A phenylalanine stands out on the helical face of this target, a large aromatic ring amid glutamates, an aspartate and small alanines. The target is a chemotaxis protein from Erysipelotrichaceae, possibly just one domain of it, and the binder was a 125-residue nanobody. The structures and binding changes described here all came from computation, and none was measured.

Target: MATITTNKTKQVVMRNRIDVDGVPCKFQEYTINSDDPAKFNKSEWEADEAAKQLYKENRVAIRTAEAEFEDEVFALSEAMEAEKRRS

Starting nanobody: QVQLVESGGGSVQAGGSLRLSCAASGSISDFYYVGWFRQAPGKEREGVAALNFIRDKTYYADSVKGRFTVSLDNAKNTVYLQMNSLKPEDTALYYCAAADGGSGGRLRPEAYAYWGQGTQVTVSA

Predicted structure:
Amino acid sequence: MATITTNKTKQVVMRNRIDVDGVPCKFQEYTINSDDPAKFNKSEWEADEAAKQLYKENRVAIRTAEAEFEDEVFALSEAMEAEKRRS
Amino acid sequence: QVQLVESGGGSVQAGGSLRLSCAASGSISDFYYVGWFRQAPGKEREGVAALNFIRDKTYYADSVKGRFTVSLDNAKNTVYLQMNSLKPEDTALYYCAAADGGSGGRLRPEAYAYWGQGTQVTVSA
């Protein structure tokens, strides 16, 4: 009798747009794969050339928002790690 | 241009203590993270401890929790790693590293852009 096994995976993409006074400034994107959640990928970009100056002028507040989103990404990564161990 | 210089390494008997220093040429608080990493011969570089300057949080590898403490002295522009209750398995080359914003840092070495040259810690039985 053959042994049949399966290996199911999923990918979650988390995206954030950070606005300053309603003007888009900075984007973050994290991609988390269920087969190795601890090694998620990241990309980021400015909304346009003017956003670079907007970021600089609001650096503390924007970096705080970036870090809060990073905390959410780590929380999901850790939850997916825990699910993998229970399987 | 940011330069990181580690100091404070040396030899100590098991159970002893050492304090490592990481001095930066620029403002160290402009980074997202400053972290300590270590590499023993034949092993991969691993995260030991990290300080997030934006969230004011610290992170530790399970193997060092309760024994090591990372801290910042803003006046001296220096991050410290206080290592207590040292064990032979803590023997390694210790690196200071820094990451700027949006890095996904904590204890992930691939997230750090700036690295020091390392300082050796040797713990004898």

Residues are numbered sequentially along each chain, not by an antibody scheme. That phenylalanine is target Phe74, and the site ran along its helix from Arg63 to Glu81, taking in a neighboring loop around Ala38 and Phe40. In the starting model, the binder's CDR1 and CDR2 covered the stretch from Arg63 to Asp71, while CDR3 reached Phe74, Glu78 and the loop. Each round modified the best design so far, called the reference, and was judged against it.

Round 1 tried Gly105→Asp in CDR3, where the glycine backbone hydrogen-bonded to target Glu70. The predicted effect on binding was a reduction. The variant had no reliable pose, so its contacts could not be read, but a carboxylate was plausibly unwelcome beside such an acidic helix.

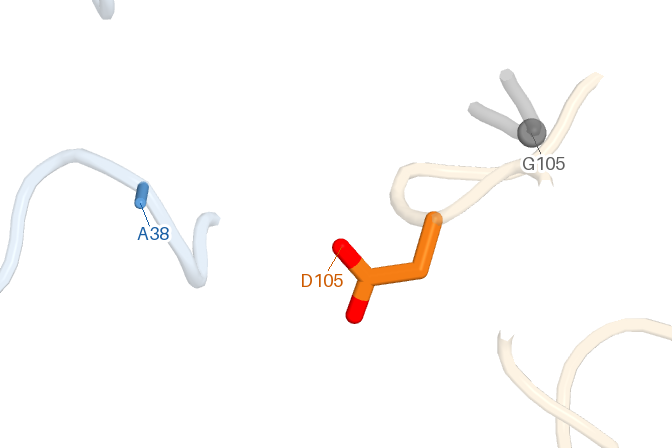
Gly105→Asp near target Ala38, with the old side chain in gray, the new one in orange and target residues in blue. The close-ups each come from a single predicted structure, whose polar contacts are dashed; the discussion ignores those that don't recur across predictions.

Round 2 combined Phe31→Tyr in CDR1 with Arg108→Lys in CDR3. Phe31 only grazed target Arg63, whereas Arg108 lay against target Phe40 and Phe74 and hydrogen-bonded to the Phe40 backbone. With both replacements, the nanobody was predicted to bind worse, and it could not be placed with confidence. Lysine keeps the charge but lacks arginine's flat guanidinium, which suits aromatic neighbors. That may have mattered, though neither replacement was tested alone.

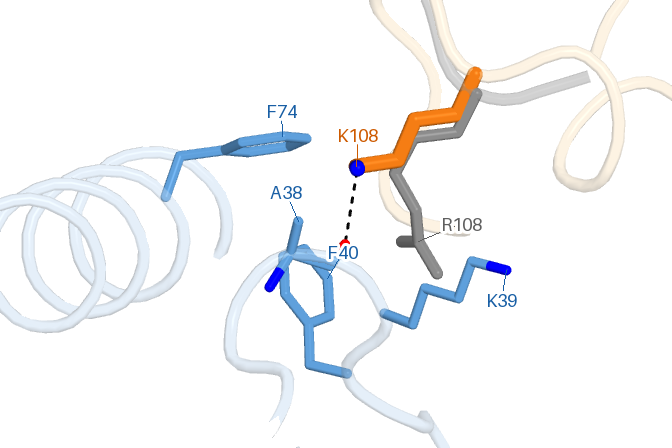
Arg108→Lys with target Ala38, Lys39, Phe40 and Phe74.

Round 3 tested Tyr32→Trp in CDR1. The tyrosine rested on target Arg63, Glu66 and Ala67, with hydrogen bonds to Glu66 and the Arg63 backbone. In terms of predicted binding, this was neither a gain nor a loss. Tryptophan kept the packing on Glu66 and Ala67 without the hydrogen bonds, so its broader ring perhaps made up the difference. The starting design remained the reference.

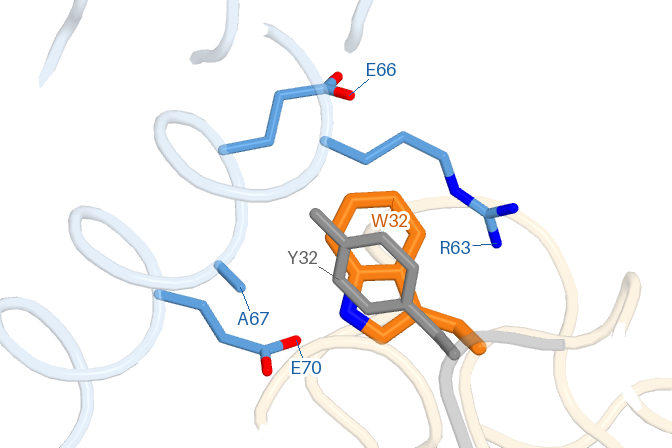
Tyr32→Trp with target Arg63, Glu66, Ala67 and Glu70.

Round 4 brought Arg55→Ile in CDR2. The arginine packed against target Ala67 and Glu68 and formed salt bridges with Glu68 and Asp71. This pushed predicted binding upward, and the variant became the reference. Isoleucine sat against Ala67, Glu68 and Asp71, and the whole pose shifted. Binder Tyr59 gained a hydrogen bond to Asp71, while binder Arg106 gained one to the Asp71 backbone and settled against Glu78. Binder Asp30 lost its backbone hydrogen bonds to target Arg59 and Arg63, and binder Tyr32 lost its bond to Glu66. Exposed salt bridges often contribute little, because water competes for both partners, and a compact hydrophobic side chain probably let the nanobody seat better.

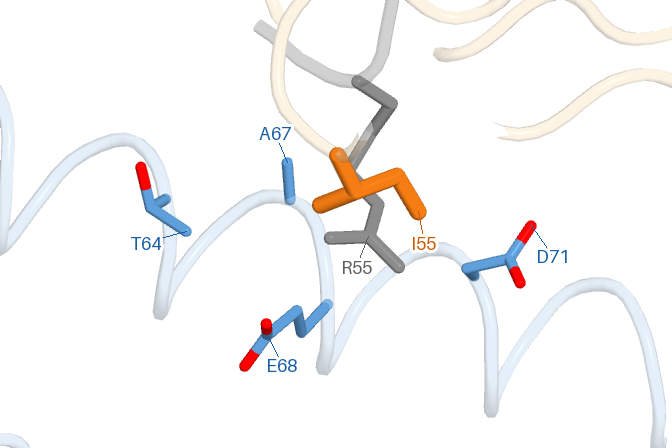
Arg55→Ile with target Thr64, Ala67, Glu68 and Asp71.

Round 5 tried Gly105→Gln, at a glycine that now only brushed target Phe74. The computed effect on binding was neutral, and the replacement was not kept. Glutamine hydrogen-bonded to the backbone of target Ala38 and lay against Phe40 and Phe74, while binder Arg106 traded packing on Glu78 for Ala75. There was apparently room for an uncharged, flexible side chain, but the added contacts brought no net benefit.

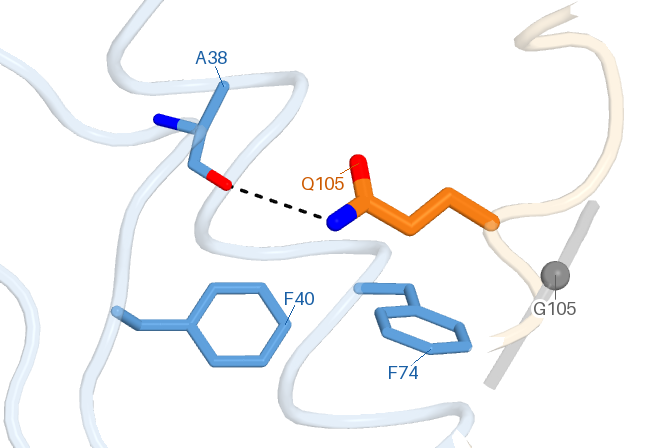
Gly105→Gln with target Ala38, Phe40 and Phe74.

Round 6 made Tyr32→Glu, where the ring was resting on target Arg63. The nanobody was predicted to bind far worse, and no dependable pose emerged. Pairing a glutamate with Arg63 might look attractive, but the replacement removed an aromatic surface and probably put a negative charge close to target Glu66 and Glu70.

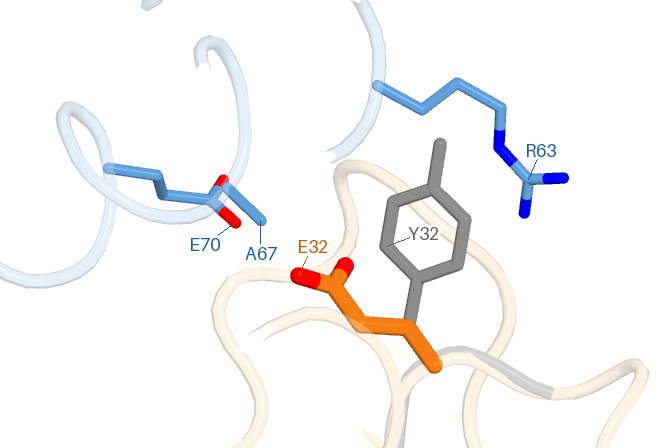
Tyr32→Glu, laid onto the earlier design's pose, with target Arg63, Ala67 and Glu70.

Round 7 tested Ile54→His in CDR2, where the isoleucine nestled against target Arg63, Thr64 and Ala67. For predicted binding, this was a large step backward, and the complex could not be modelled confidently. An alanine methyl and the aliphatic parts of threonine and arginine form a small nonpolar patch, which a flat, polar imidazole probably fitted poorly.

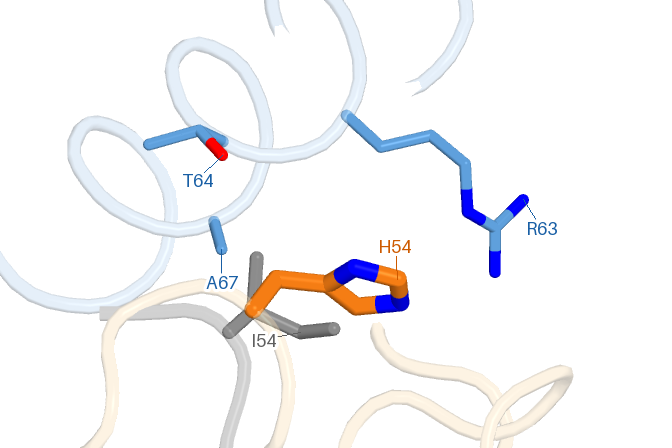
Ile54→His with target Arg63, Thr64 and Ala67.

Round 8 revisited Tyr32→Trp, now in the Ile55 background, with the tyrosine leaning on target Arg63. The replacement pushed predicted binding downward. Tryptophan lay against Glu66, Ala67 and Glu70 instead, and those contacts do not explain the loss. Since the same replacement had been neutral earlier, the shifted pose may have been less forgiving of a bulkier ring.

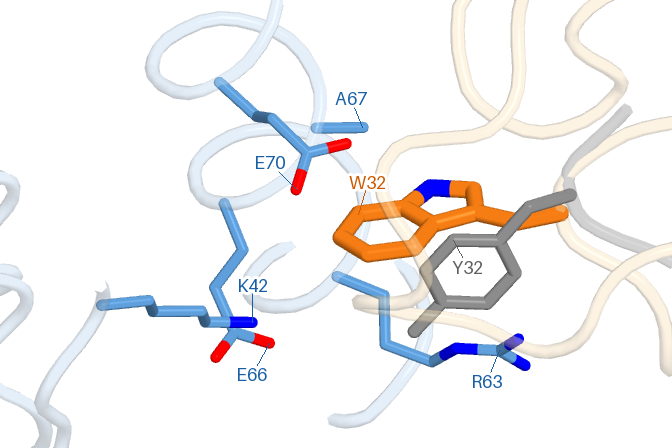
Tyr32→Trp with target Lys42, Arg63, Glu66, Ala67 and Glu70.

Round 9 paired Gly101→Asp with Ala111→Ser, both in CDR3 and neither at a residue in steady contact with the target. The predicted effect was a large improvement, and both were carried into the new reference. Asp101 packed against target Arg63 and formed a salt bridge with it, while Ser111 stayed clear of the target. Binder Tyr32 also gained packing on Ala67 and Glu70 and a hydrogen bond to Glu70. An acid suits this basic spot on an otherwise acidic helix, but either replacement could also have altered the loop's shape, so the credit belongs to the pair.

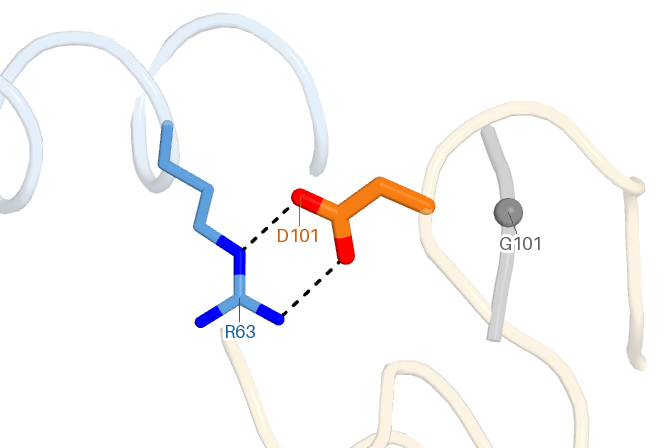
Gly101→Asp with target Arg63.

Round 10 tried Arg108→Gly. At this stage the arginine lay on target Phe74 and hydrogen-bonded to the backbone of Ala38. Without it, the nanobody was expected to bind far worse. Glycine made no lasting contact, and farther away binder Asp101 let go of Arg63 while Tyr32 lost its packing on Glu70. The long side chain probably helped hold CDR3 against the target, and a glycine may also have loosened the loop.

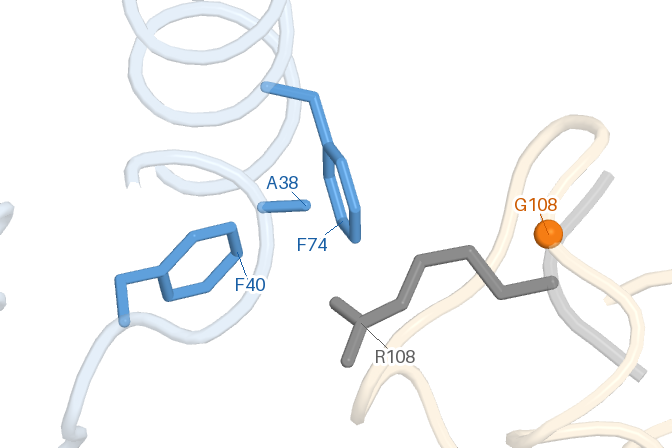
Arg108→Gly with target Ala38, Phe40 and Phe74.

Round 11 made Tyr33→Phe in CDR1, removing the hydroxyl from a ring that only skimmed target Asp71 and Phe74. In terms of predicted binding, this was an improvement, and it became the reference. Phe33 packed against Phe74, and binder Arg106 added contact with Ala75. Losing the hydroxyl probably let the ring settle into a nonpolar spot. The gain came even though Tyr32's packing on Glu70 and Asp101's contacts with Arg63 disappeared, which suggests that the Asp101 salt bridge was not essential.

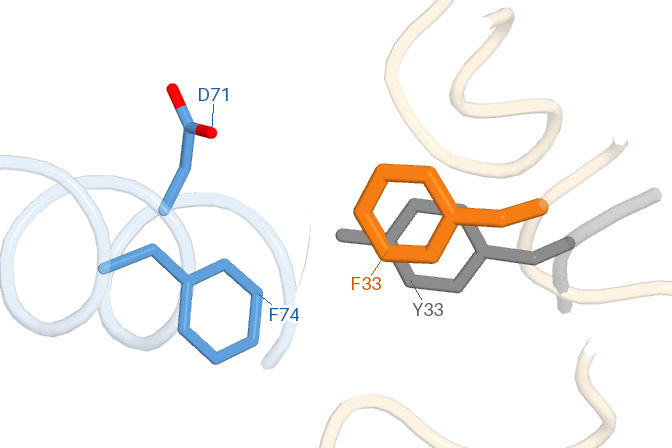
Tyr33→Phe with target Asp71 and Phe74.

Round 12 tested Gly102→Phe in CDR3, where the glycine made only glancing contact with target Phe40 and Phe74. Predicted binding went essentially nowhere, and the glycine stayed. The new ring touched target Tyr30, Phe40, Lys42, Glu70 and Phe74. That packing may only have repaid the cost of fitting a side chain into this part of the loop.

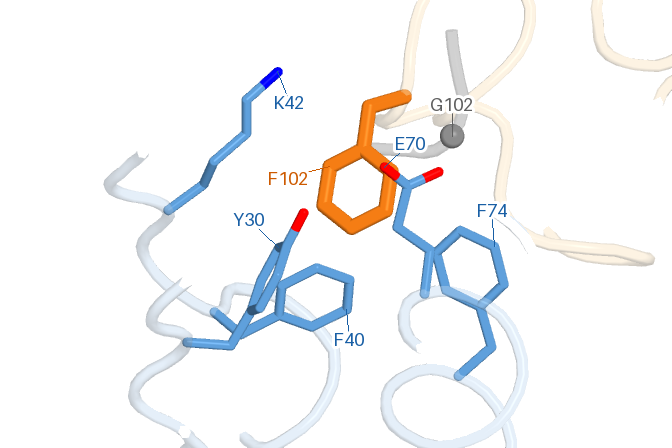
Gly102→Phe with target Tyr30, Phe40, Lys42, Glu70 and Phe74.

Round 13 tried Tyr32→Leu, with the tyrosine now packed on target Ala67 and hydrogen-bonded to Glu70. The computed effect on binding was a large reduction. Leucine scarcely reached Arg63, and binder Ile54 lost its own packing on that residue. Taken with the glutamate and tryptophan results, this suggested that the position wanted an aromatic ring, with tyrosine offering the best size and a useful hydroxyl.

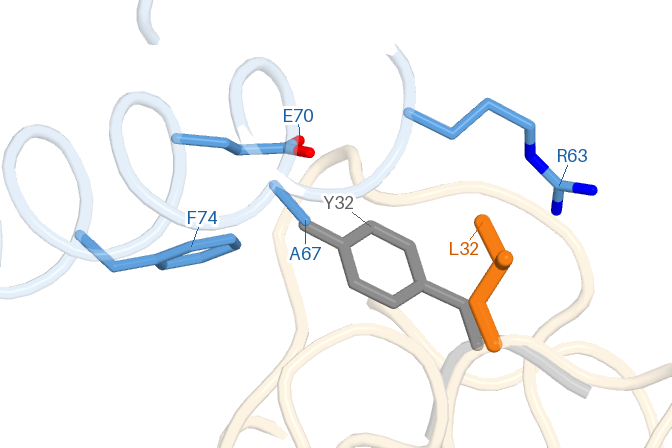
Tyr32→Leu with target Arg63, Ala67, Glu70 and Phe74.

Round 14 combined Phe31→Leu in CDR1 with Phe53→Leu in CDR2, neither of which touched the target consistently. The variant was predicted to bind about equally well and was not adopted. The leucines also stayed off the interface, which probably explains the tolerance.

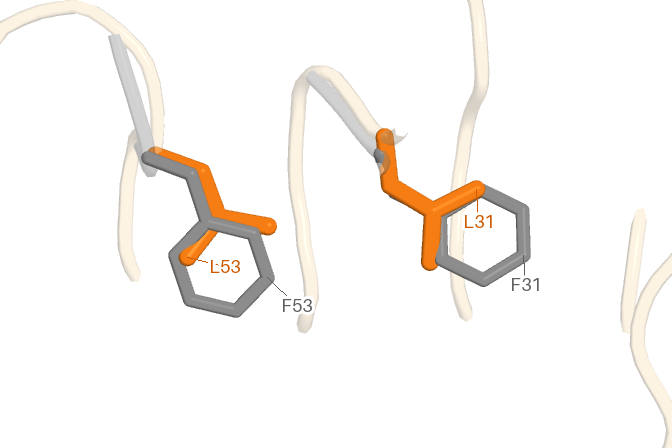
Phe31→Leu and Phe53→Leu, with no target residue close enough to be drawn.

Round 15 made Phe33→Ala, removing the ring that lay against target Phe74. For modelled binding, this was a large step backward. Alanine had no stable contact with the target, and binder Arg106 lost its hydrogen bond to the Asp71 backbone. The ring therefore seemed both to cover Phe74 and to help position Arg106.

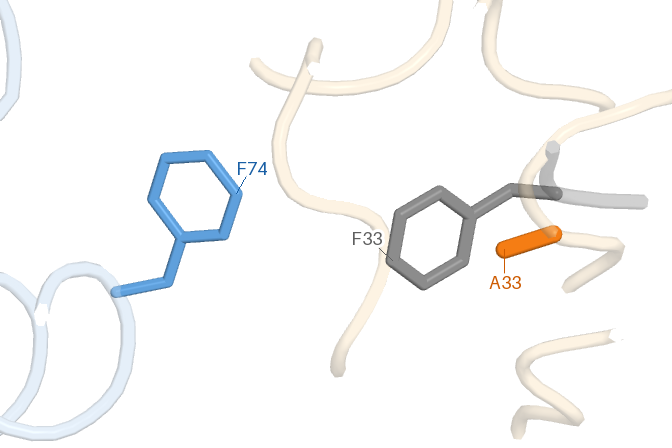
Phe33→Ala with target Phe74.

Round 16 tested Gly102→Leu, again at the glycine lightly touching target Phe40 and Phe74. This pushed predicted binding downward. Leucine merely grazed target Lys42 and Arg63, so it may have disturbed the loop without the compensating packing that phenylalanine had found.

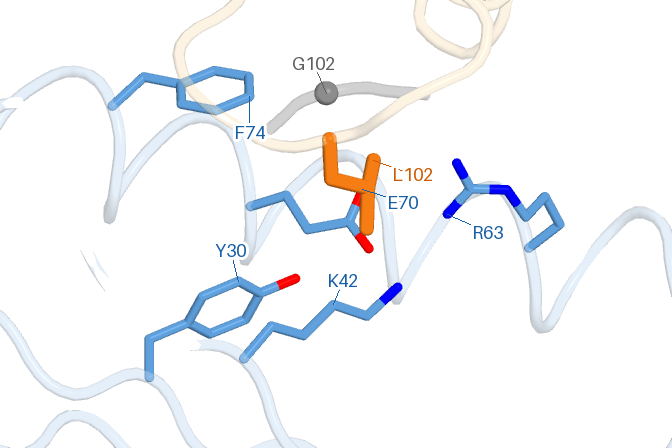
Gly102→Leu with target Tyr30, Lys42, Arg63, Glu70 and Phe74.

Round 17 paired Lys57→Tyr in CDR2 with Gly105→Trp in CDR3. The lysine formed a salt bridge with target Asp71, and the glycine just brushed Phe74. The predicted effect was a large reduction in binding, with no trustworthy pose. The lost charge pair, crowding by the indole, or both could have been responsible.

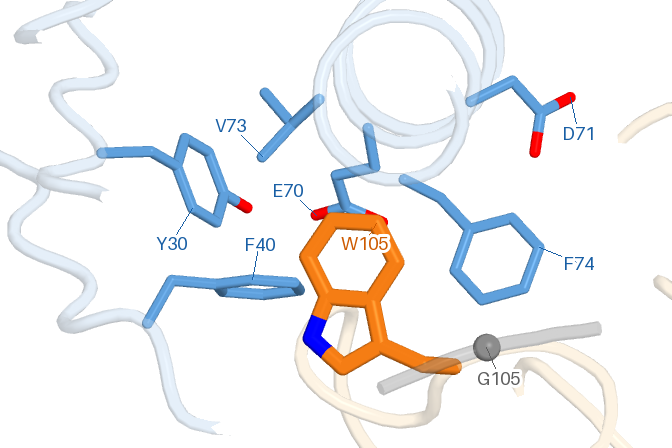
Gly105→Trp with target Tyr30, Phe40, Glu70, Asp71, Val73 and Phe74.

Round 18 tried Ile55→Arg, restoring the original residue where isoleucine packed on target Ala67, Glu68 and Asp71. The nanobody was predicted to bind far worse and had no convincing pose. This agreed with round 4: despite the acids nearby, the spot seemed to suit a compact hydrophobic side chain better than a long cation.

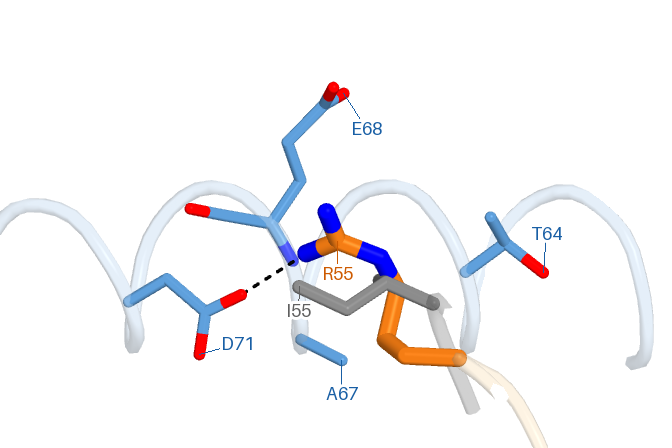
Ile55→Arg with target Thr64, Ala67, Glu68 and Asp71.

The best design overall was the reference from round 11, carrying Tyr33→Phe, Arg55→Ile, Gly101→Asp and Ala111→Ser. It was predicted to bind far better than the starting nanobody, and its interface was modelled with confidence.

Final nanobody: QVQLVESGGGSVQAGGSLRLSCAASGSISDFYFVGWFRQAPGKEREGVAALNFIIDKTYYADSVKGRFTVSLDNAKNTVYLQMNSLKPEDTALYYCAAADDGSGGRLRPESYAYWGQGTQVTVSA

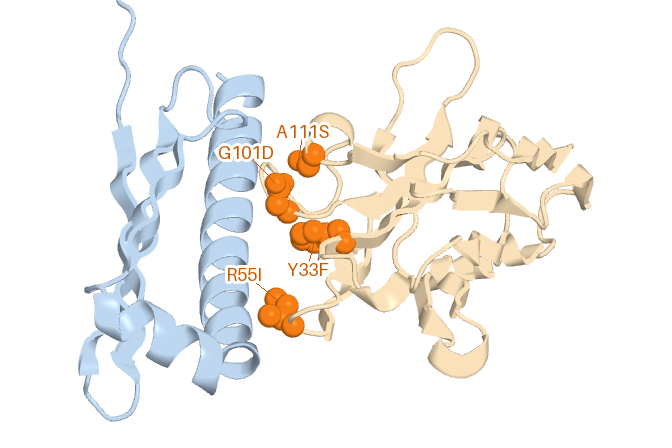
The final complex, with the target in pale blue, the binder in pale orange and the side chains that differ from the start as orange spheres.

The predictions favored a binder that covered the nonpolar parts of the helix closely. Around target Ala67, that meant compact hydrophobic side chains at binder positions 54 and 55, both isoleucine here, plus a tyrosine at 32 that could also hydrogen-bond to Glu70. Against target Phe74, it meant an aromatic ring at 33, with phenylalanine preferred over tyrosine.

Charged and polar partners surrounded that packing. In the final model, binder Lys57 and Tyr59 engaged target Asp71, and Arg106 formed salt bridges with Asp71 and Glu78 while lying on Phe74 and Ala75. Binder Arg108 packed on Ala38 and Ser77, hydrogen-bonded to Ser77 and paired with Glu81. Of these residues, only Arg108 was tested alone, and removing its side chain was predicted to be very costly. Asp101 and Ser111 were favored as a pair, although neither held a steady contact in the end.

The predictions argued against acids at binder positions 32 and 105, leucine or tryptophan at 32, histidine at 54, arginine at 55, and stripping the side chains from 33 or 108. Nothing tried at 102 or 105 beat glycine, even when it added contacts. On this acidic target, positive charge appeared to help only in the right places, and close fit around Ala67 and Phe74 was the better guide to predicted binding.